# Side-chain swaps in a nanobody designed against chaperone NapD

The target was chaperone NapD from unclassified Nitrospirota, possibly a single domain of the protein.

Target sequence: MDISGVLAQVKPEKEKDVLQALRGMAGVEVHEVLPGGKVVLTIDTDTPDDAHDIAAAIRRLPGVLSTDLAFHYFDGDQDGLIDPALVDAFVENERG

Starting nanobody, numbered sequentially along the chain like the target: EVQLVESGGGLVQAGGSLRLSCVASGITIGSDDLAWYRQPPGNERDWVATIVLKILVYADSVKGRFTVSRDNAKNTLYLQMNSLEPEDTATYYCWDHDNDIWGQGTLVTVSS

All structures and all effects on binding described here were computed predictions, and none was measured.

## CDR1 and CDR2 around target Ala57 and Arg60

S31L, in CDR1, gave a large predicted loss relative to the starting design, which served as the first reference. Binder Ser31 had only grazed target Arg60, yet with leucine in its place the nanobody could not be positioned reliably on the target. So faint a contact did not explain the result. A small polar residue may have suited the shape of the loop better than a bulky hydrophobic one.

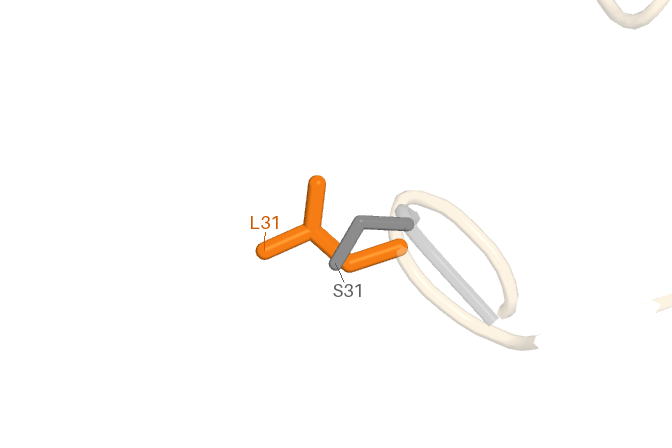
S31L laid onto the reference pose, with the old side chain gray and the new one orange; target residues, blue in the close-ups, are too distant to appear here. In every panel, a dashed line is a polar contact in that particular model; only those that persist from model to model count as bonds in the text.

With V52N, in CDR2, the modelled interaction became much weaker. Binder Val52 had rested against target Ala57 and Arg60, both in a helix, and the asparagine variant had no dependable binding arrangement. Asparagine is close to valine in size but ends in a polar amide, which was probably a poor partner for the methyl group of an alanine.

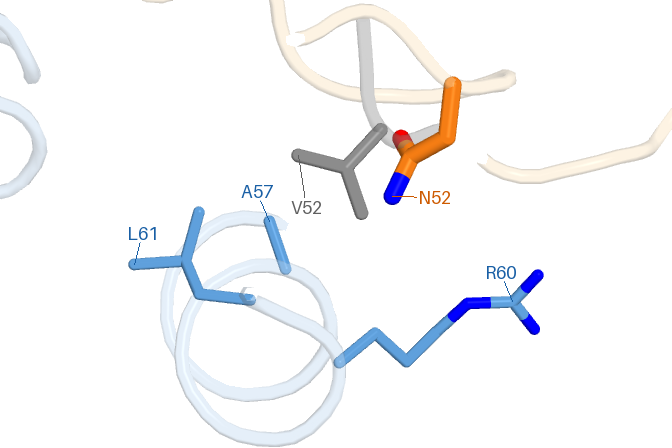
V52N laid onto the reference pose, with target Ala57, Arg60 and Leu61.

I55L, also in CDR2, was predicted to impair binding. Binder Ile55 had reached across a hydrophobic patch formed by target Met25, Ile54 and Ala57, whereas leucine kept only Ala57. Binder Thr50 also lost its contact with target Pro62. Since leucine and isoleucine are isomers, shape was the likely cause: moving the branch along the side chain left less of the patch covered.

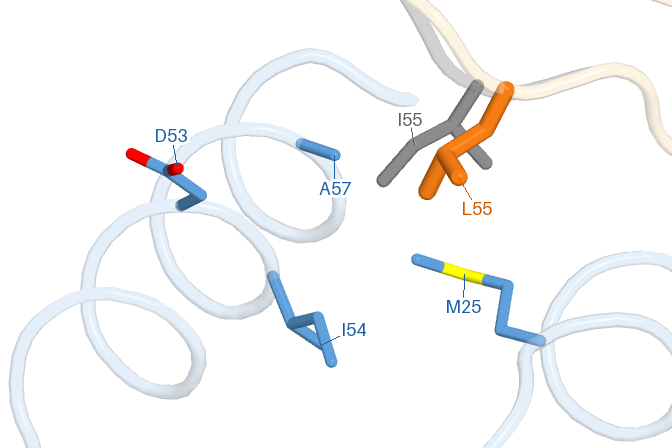
I55L beside target Met25, Asp53, Ile54 and Ala57.

The pair L53I + D98G produced a large predicted loss. In the reference, Leu53 of CDR2 lay against target Ala56, Ala57 and Arg60, and Asp98 of CDR3 brushed Arg60. The variant could not be placed with confidence. Isoleucine branches next to the backbone and might have fitted the turn poorly, while glycine might have loosened CDR3, but the two effects could not be separated.

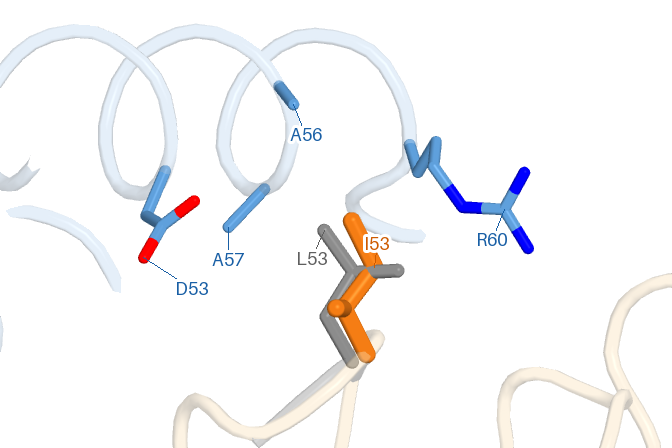
The L53I swap, with target Asp53, Ala56, Ala57 and Arg60.

I55Y brought a predicted gain. Tyrosine at this binder position contacted target Met25, Ile54 and Ala57, just as isoleucine had. With the partners unchanged, the benefit plausibly came from the broad aromatic ring covering the patch more fully than either isoleucine or leucine did. This variant became the reference, and Tyr55 was carried forward.

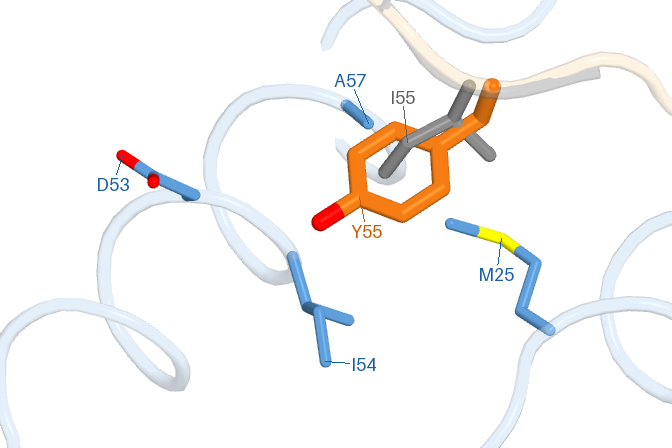
I55Y beside target Met25, Asp53, Ile54 and Ala57.

## CDR2 at target Gln20 and Ala21, and the charged contacts

Y58L, at the end of CDR2, made the modelled interaction much weaker. Binder Tyr58 had made only glancing contact with target Gln20, and leucine did the same, so the contacts offered no explanation. The aromatic ring may have had a role within the nanobody, such as supporting the CDR2 strand.

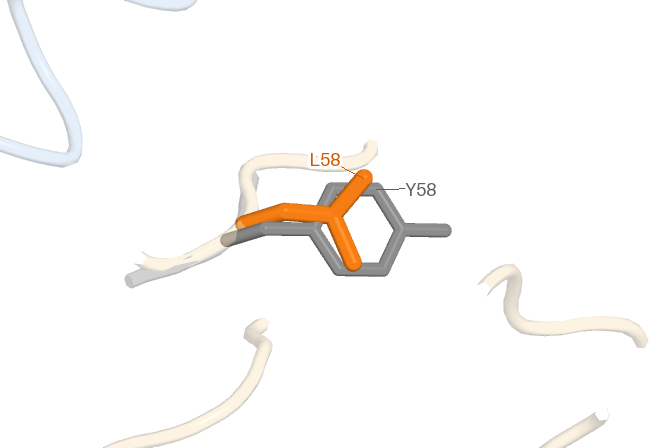
Y58L, with no target residue near enough to be drawn.

V57T was predicted to impair binding severely. Binder Val57 sat against Ala21, in the target helix that also carries Gln20, and threonine kept that contact. The two side chains have nearly the same shape, but threonine replaces a methyl group with a hydroxyl. Placing that polar group against a nonpolar surface, with no evident hydrogen-bond partner, was a likely source of the penalty.

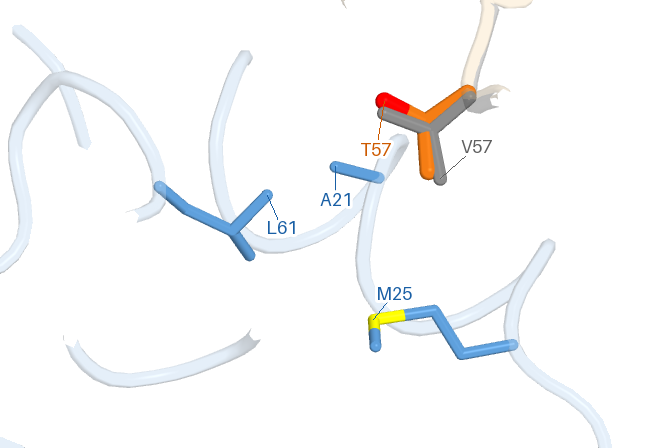
V57T facing target Ala21, Met25 and Leu61.

For D33E + Y58R, the outcome was a large predicted loss. Asp33 of CDR1 had lain against target Arg60 and formed a salt bridge with it, while binder Tyr58 had skimmed target Gln20. No reliable complex emerged for the variant. Glutamate kept the negative charge but may have been too long for the salt bridge. Removing the ring at position 58 had already been costly with leucine, however, so either swap could have been responsible.

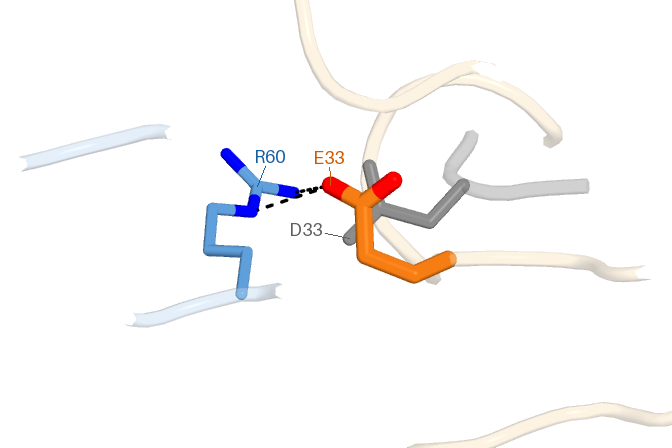
The D33E swap, with target Arg60.

K54D + V57P, both in CDR2, left the modelled interaction far weaker. Binder Lys54 formed a salt bridge with target Asp53 in the reference. Aspartate made no lasting contact with the target and put a negative charge near an acidic residue. Proline at binder position 57 still touched target Ala21, although it lacks a backbone NH and could have distorted the strand. Both changes were chemically unfavorable, and their shares of the loss were unknown.

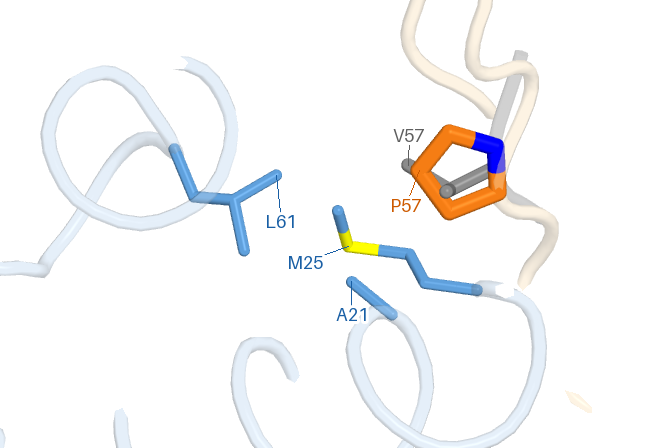
The V57P swap, with target Ala21, Met25 and Leu61.

V57I resulted in a large predicted loss. Isoleucine kept the contact with target Ala21 and reached on to target Met25, but binder Tyr55 lost its own contact with Met25. The extra carbon seemed to compete with the tyrosine for the same surface. Together with the threonine variant, this suggested that position 57 needed both the nonpolar character and the compact size of valine.

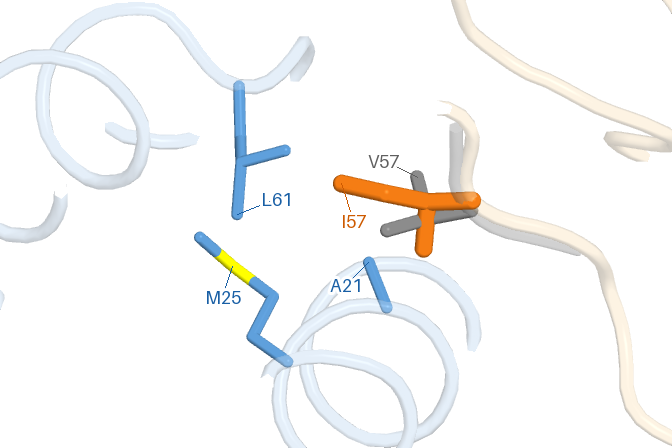
V57I facing target Ala21, Met25 and Leu61.

## Binder positions 52 and 53 against the helix at target Ala57

V52K was predicted to weaken binding greatly. The contacts of binder Val52 with target Ala57 and Arg60 gave way to a model with no well-defined placement. Lysine is long and positively charged, so it probably crowded the alanine and was repelled by the arginine. As with asparagine, a polar side chain appeared ill suited to the site.

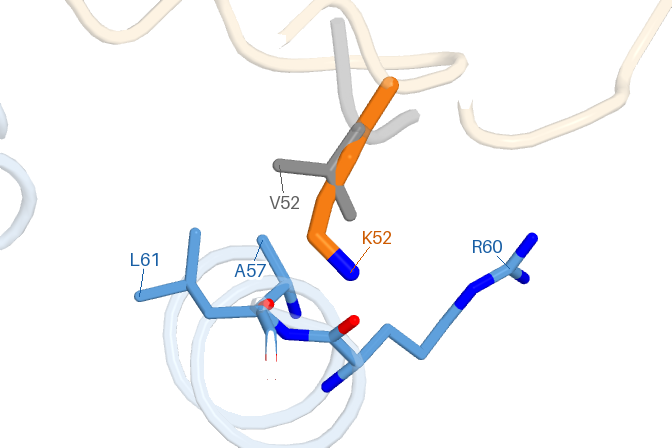
V52K laid onto the reference pose, with target Ala57, Arg60 and Leu61.

Combining V52I + L53V gave a large predicted loss. Binder Val52 and Leu53 had shared target Ala57 and Arg60, with Leu53 also touching Ala56, and the variant's position on the target was uncertain. Both residues stayed hydrophobic, so hydrophobicity alone was evidently insufficient. Added bulk at 52 or a shorter, beta-branched residue at 53 might have spoiled the fit, but neither was tested alone.

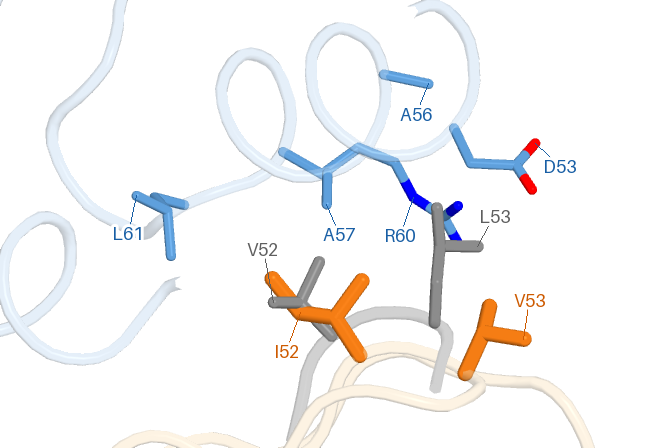
V52I + L53V, with target Asp53, Ala56, Ala57, Arg60 and Leu61.

With L53W + D98S, the modelled interaction became stronger. Binder Leu53 had contacted target Ala56, Ala57 and Arg60, whereas tryptophan lay further along the helix, over target Asp53, Ile54 and Ala57. In CDR3, Ser98 had no persistent target contact, where Asp98 had grazed Arg60.

Other parts of the interface changed too. Binder Tyr55 gained a hydrogen bond to the backbone of target Ala26, binder His97 gained one to the backbone of target Arg60, and binder Val57 came against target Gly24. The broad indole may have seated CDR2 more closely, and the serine may have let CDR3 adjust, but neither swap could be credited alone. Both were carried forward with Tyr55 in the new reference.

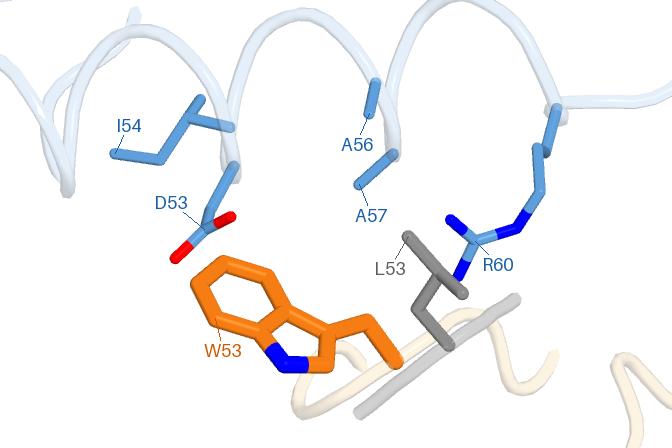
The L53W swap, with target Asp53, Ile54, Ala56, Ala57 and Arg60.

## The CDR2 aromatic residues and their neighbors

Y58F left predicted binding essentially unchanged, and the reference kept its tyrosine. Phenylalanine at this binder position skimmed target Gln20 as tyrosine had. The hydroxyl therefore appeared dispensable, while the earlier loss with leucine pointed to the ring as the useful feature.

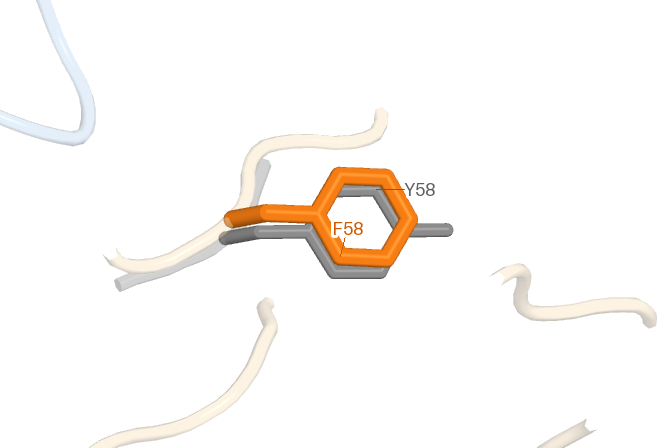
Y58F, with no target residue near enough to be drawn.

Y55E led to a large predicted loss. Binder Tyr55 had covered target Met25, Ile54 and Ala57 and hydrogen-bonded to the backbone of target Ala26. With glutamate, the model did not settle on a trustworthy complex. A carboxylate is costly to remove from water, and this hydrophobic patch probably offered little in return.

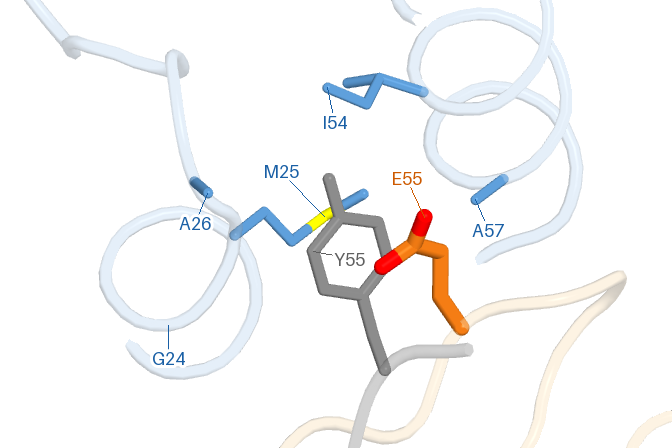
Y55E beside target Gly24, Met25, Ala26, Ile54 and Ala57.

The modelled interaction was much weaker with D33E + W53N. These swaps replaced binder Asp33, the salt-bridge partner of target Arg60, and binder Trp53, which covered target Asp53, Ile54 and Ala57. The variant could not be reliably placed. Asparagine offered far less nonpolar surface than tryptophan, and glutamate may have misplaced the charge. Both variants containing D33E behaved this way, but each included another potentially damaging swap.

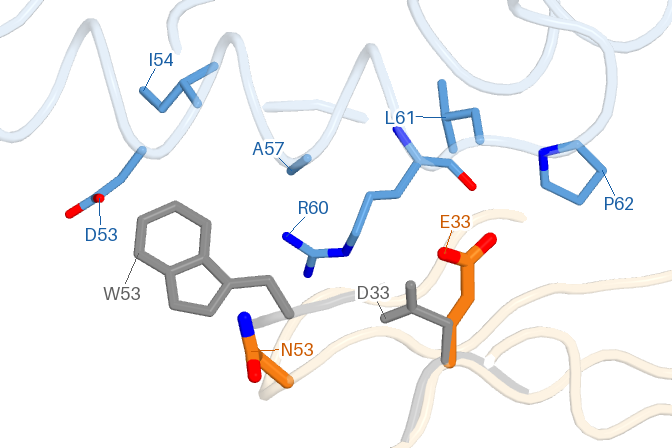
D33E + W53N laid onto the reference pose, with target Asp53, Ile54, Ala57, Arg60, Leu61 and Pro62.

T28S + W53G was predicted to impair binding. Neither threonine nor serine at CDR1 position 28 made a sustained contact with the target. Glycine at binder position 53 gave up the tryptophan's contacts with target Asp53, Ile54 and Ala57 and only brushed Arg60. Binder Tyr55 lost its hydrogen bond to target Ala26, while framework Trp47 gained a contact with target Gln20.

Removal of the indole was the more plausible cause, although it was not isolated. The loss was milder than in the paired variants carrying isoleucine, valine or asparagine at 53. Glycine may have been easier for the turn to accommodate, or the accompanying swaps may have made the difference.

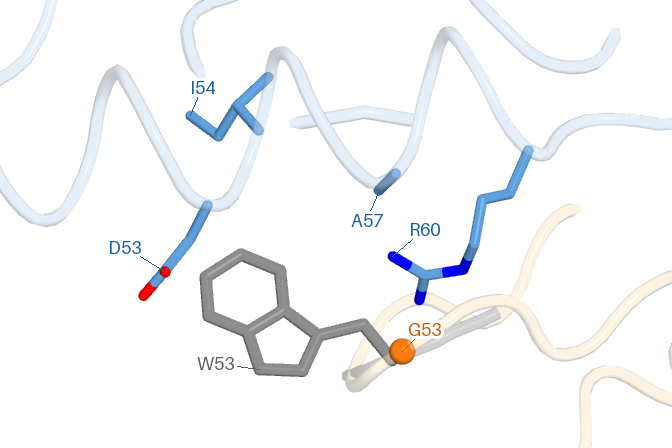
The W53G swap, with target Asp53, Ile54, Ala57 and Arg60.

D33P + Y58F gave a predicted loss. Proline at binder position 33 still lay against target Arg60 but could not form the salt bridge, and binder Phe58 kept the faint contact with target Gln20. Binder Val52 lost its contacts with target Arg60 and Leu61, while binder Tyr55 gained a packing contact with target Ala26. Because Y58F alone had been neutral in the same reference, D33P was the probable cause, through the missing charge or an altered backbone.

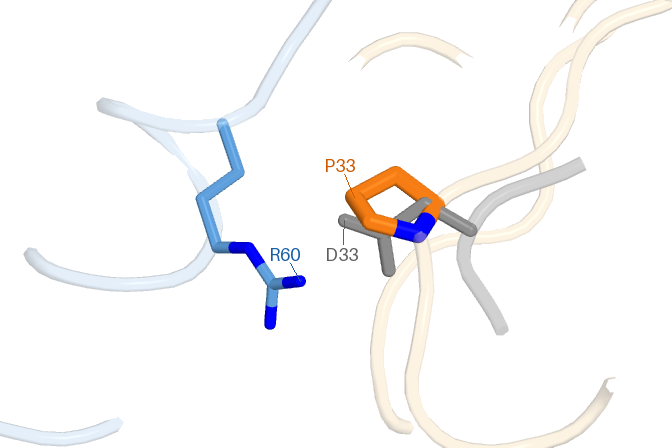
The D33P swap, with target Arg60.

Y55R + V57M was predicted to impair binding heavily. Binder Tyr55 had spanned target Met25, Ile54 and Ala57 and bonded to the Ala26 backbone, and binder Val57 had fitted against target Ala21 and Gly24. No dependable arrangement was found for the variant. Arginine brought a charge to the hydrophobic patch, and methionine added length where even isoleucine had seemed too large, so either could have accounted for the result.

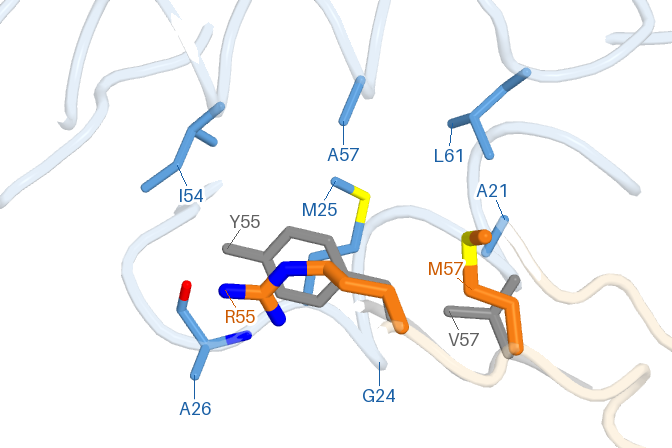
Y55R + V57M laid onto the reference pose, with target Ala21, Gly24, Met25, Ala26, Ile54, Ala57 and Leu61.

## The complete interface

The best design overall carried L53W + I55Y + D98S. It showed a large predicted gain over the starting nanobody, and its interface was modelled with confidence.

Final sequence: EVQLVESGGGLVQAGGSLRLSCVASGITIGSDDLAWYRQPPGNERDWVATIVWKYLVYADSVKGRFTVSRDNAKNTLYLQMNSLEPEDTATYYCWDHSNDIWGQGTLVTVSS

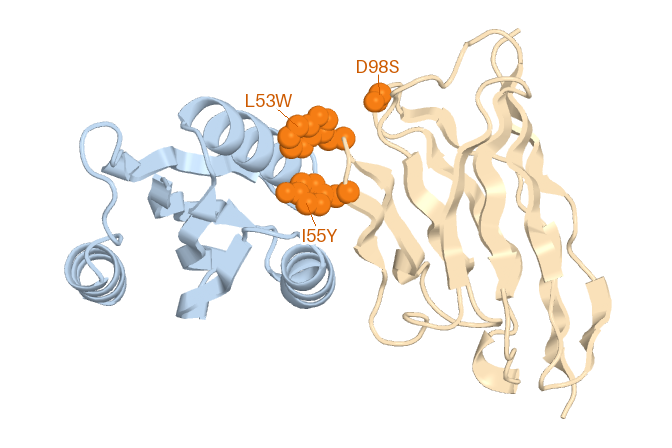
The whole final complex, with the target pale blue, the binder pale orange and the side chains that differ from the start shown as orange spheres.

The predictions favored a binder that laid CDR2 across two target helices and the loop containing Met25 and Ala26. Tyrosine at binder position 55 had the clearest support, covering target Met25, Ile54 and Ala57 and hydrogen-bonding to the Ala26 backbone. Tryptophan at 53 added a broad surface over target Asp53, Ile54 and Ala57, although its gain was seen only together with Ser98. Compact valines were preferred on either side, with binder Val52 against target Ala57, Arg60 and Leu61, and binder Val57 against target Ala21 and Gly24.

Around this core, the models favored aspartate at binder position 33 to pair with target Arg60, serine over leucine at 31, and an aromatic ring at 58. Binder Lys54 was also retained, though its replacement was tested only in a pair. Several contacting binder residues were never varied. Framework Trp47 lay against target Asp17 and Ala21, and framework Asp60 made a backbone hydrogen bond with target Gln20 and a salt bridge with target Arg23. In CDR3, Trp95 rested on target Pro62 and His97 bonded to the backbone of target Arg60.

The predictions argued against charge at binder position 55, polar or larger side chains at 52 and 57, and removal of the ring at 58. They also disfavored seemingly conservative swaps such as I55L and V57I, which suggested that this surface required a close match in shape as well as hydrophobicity.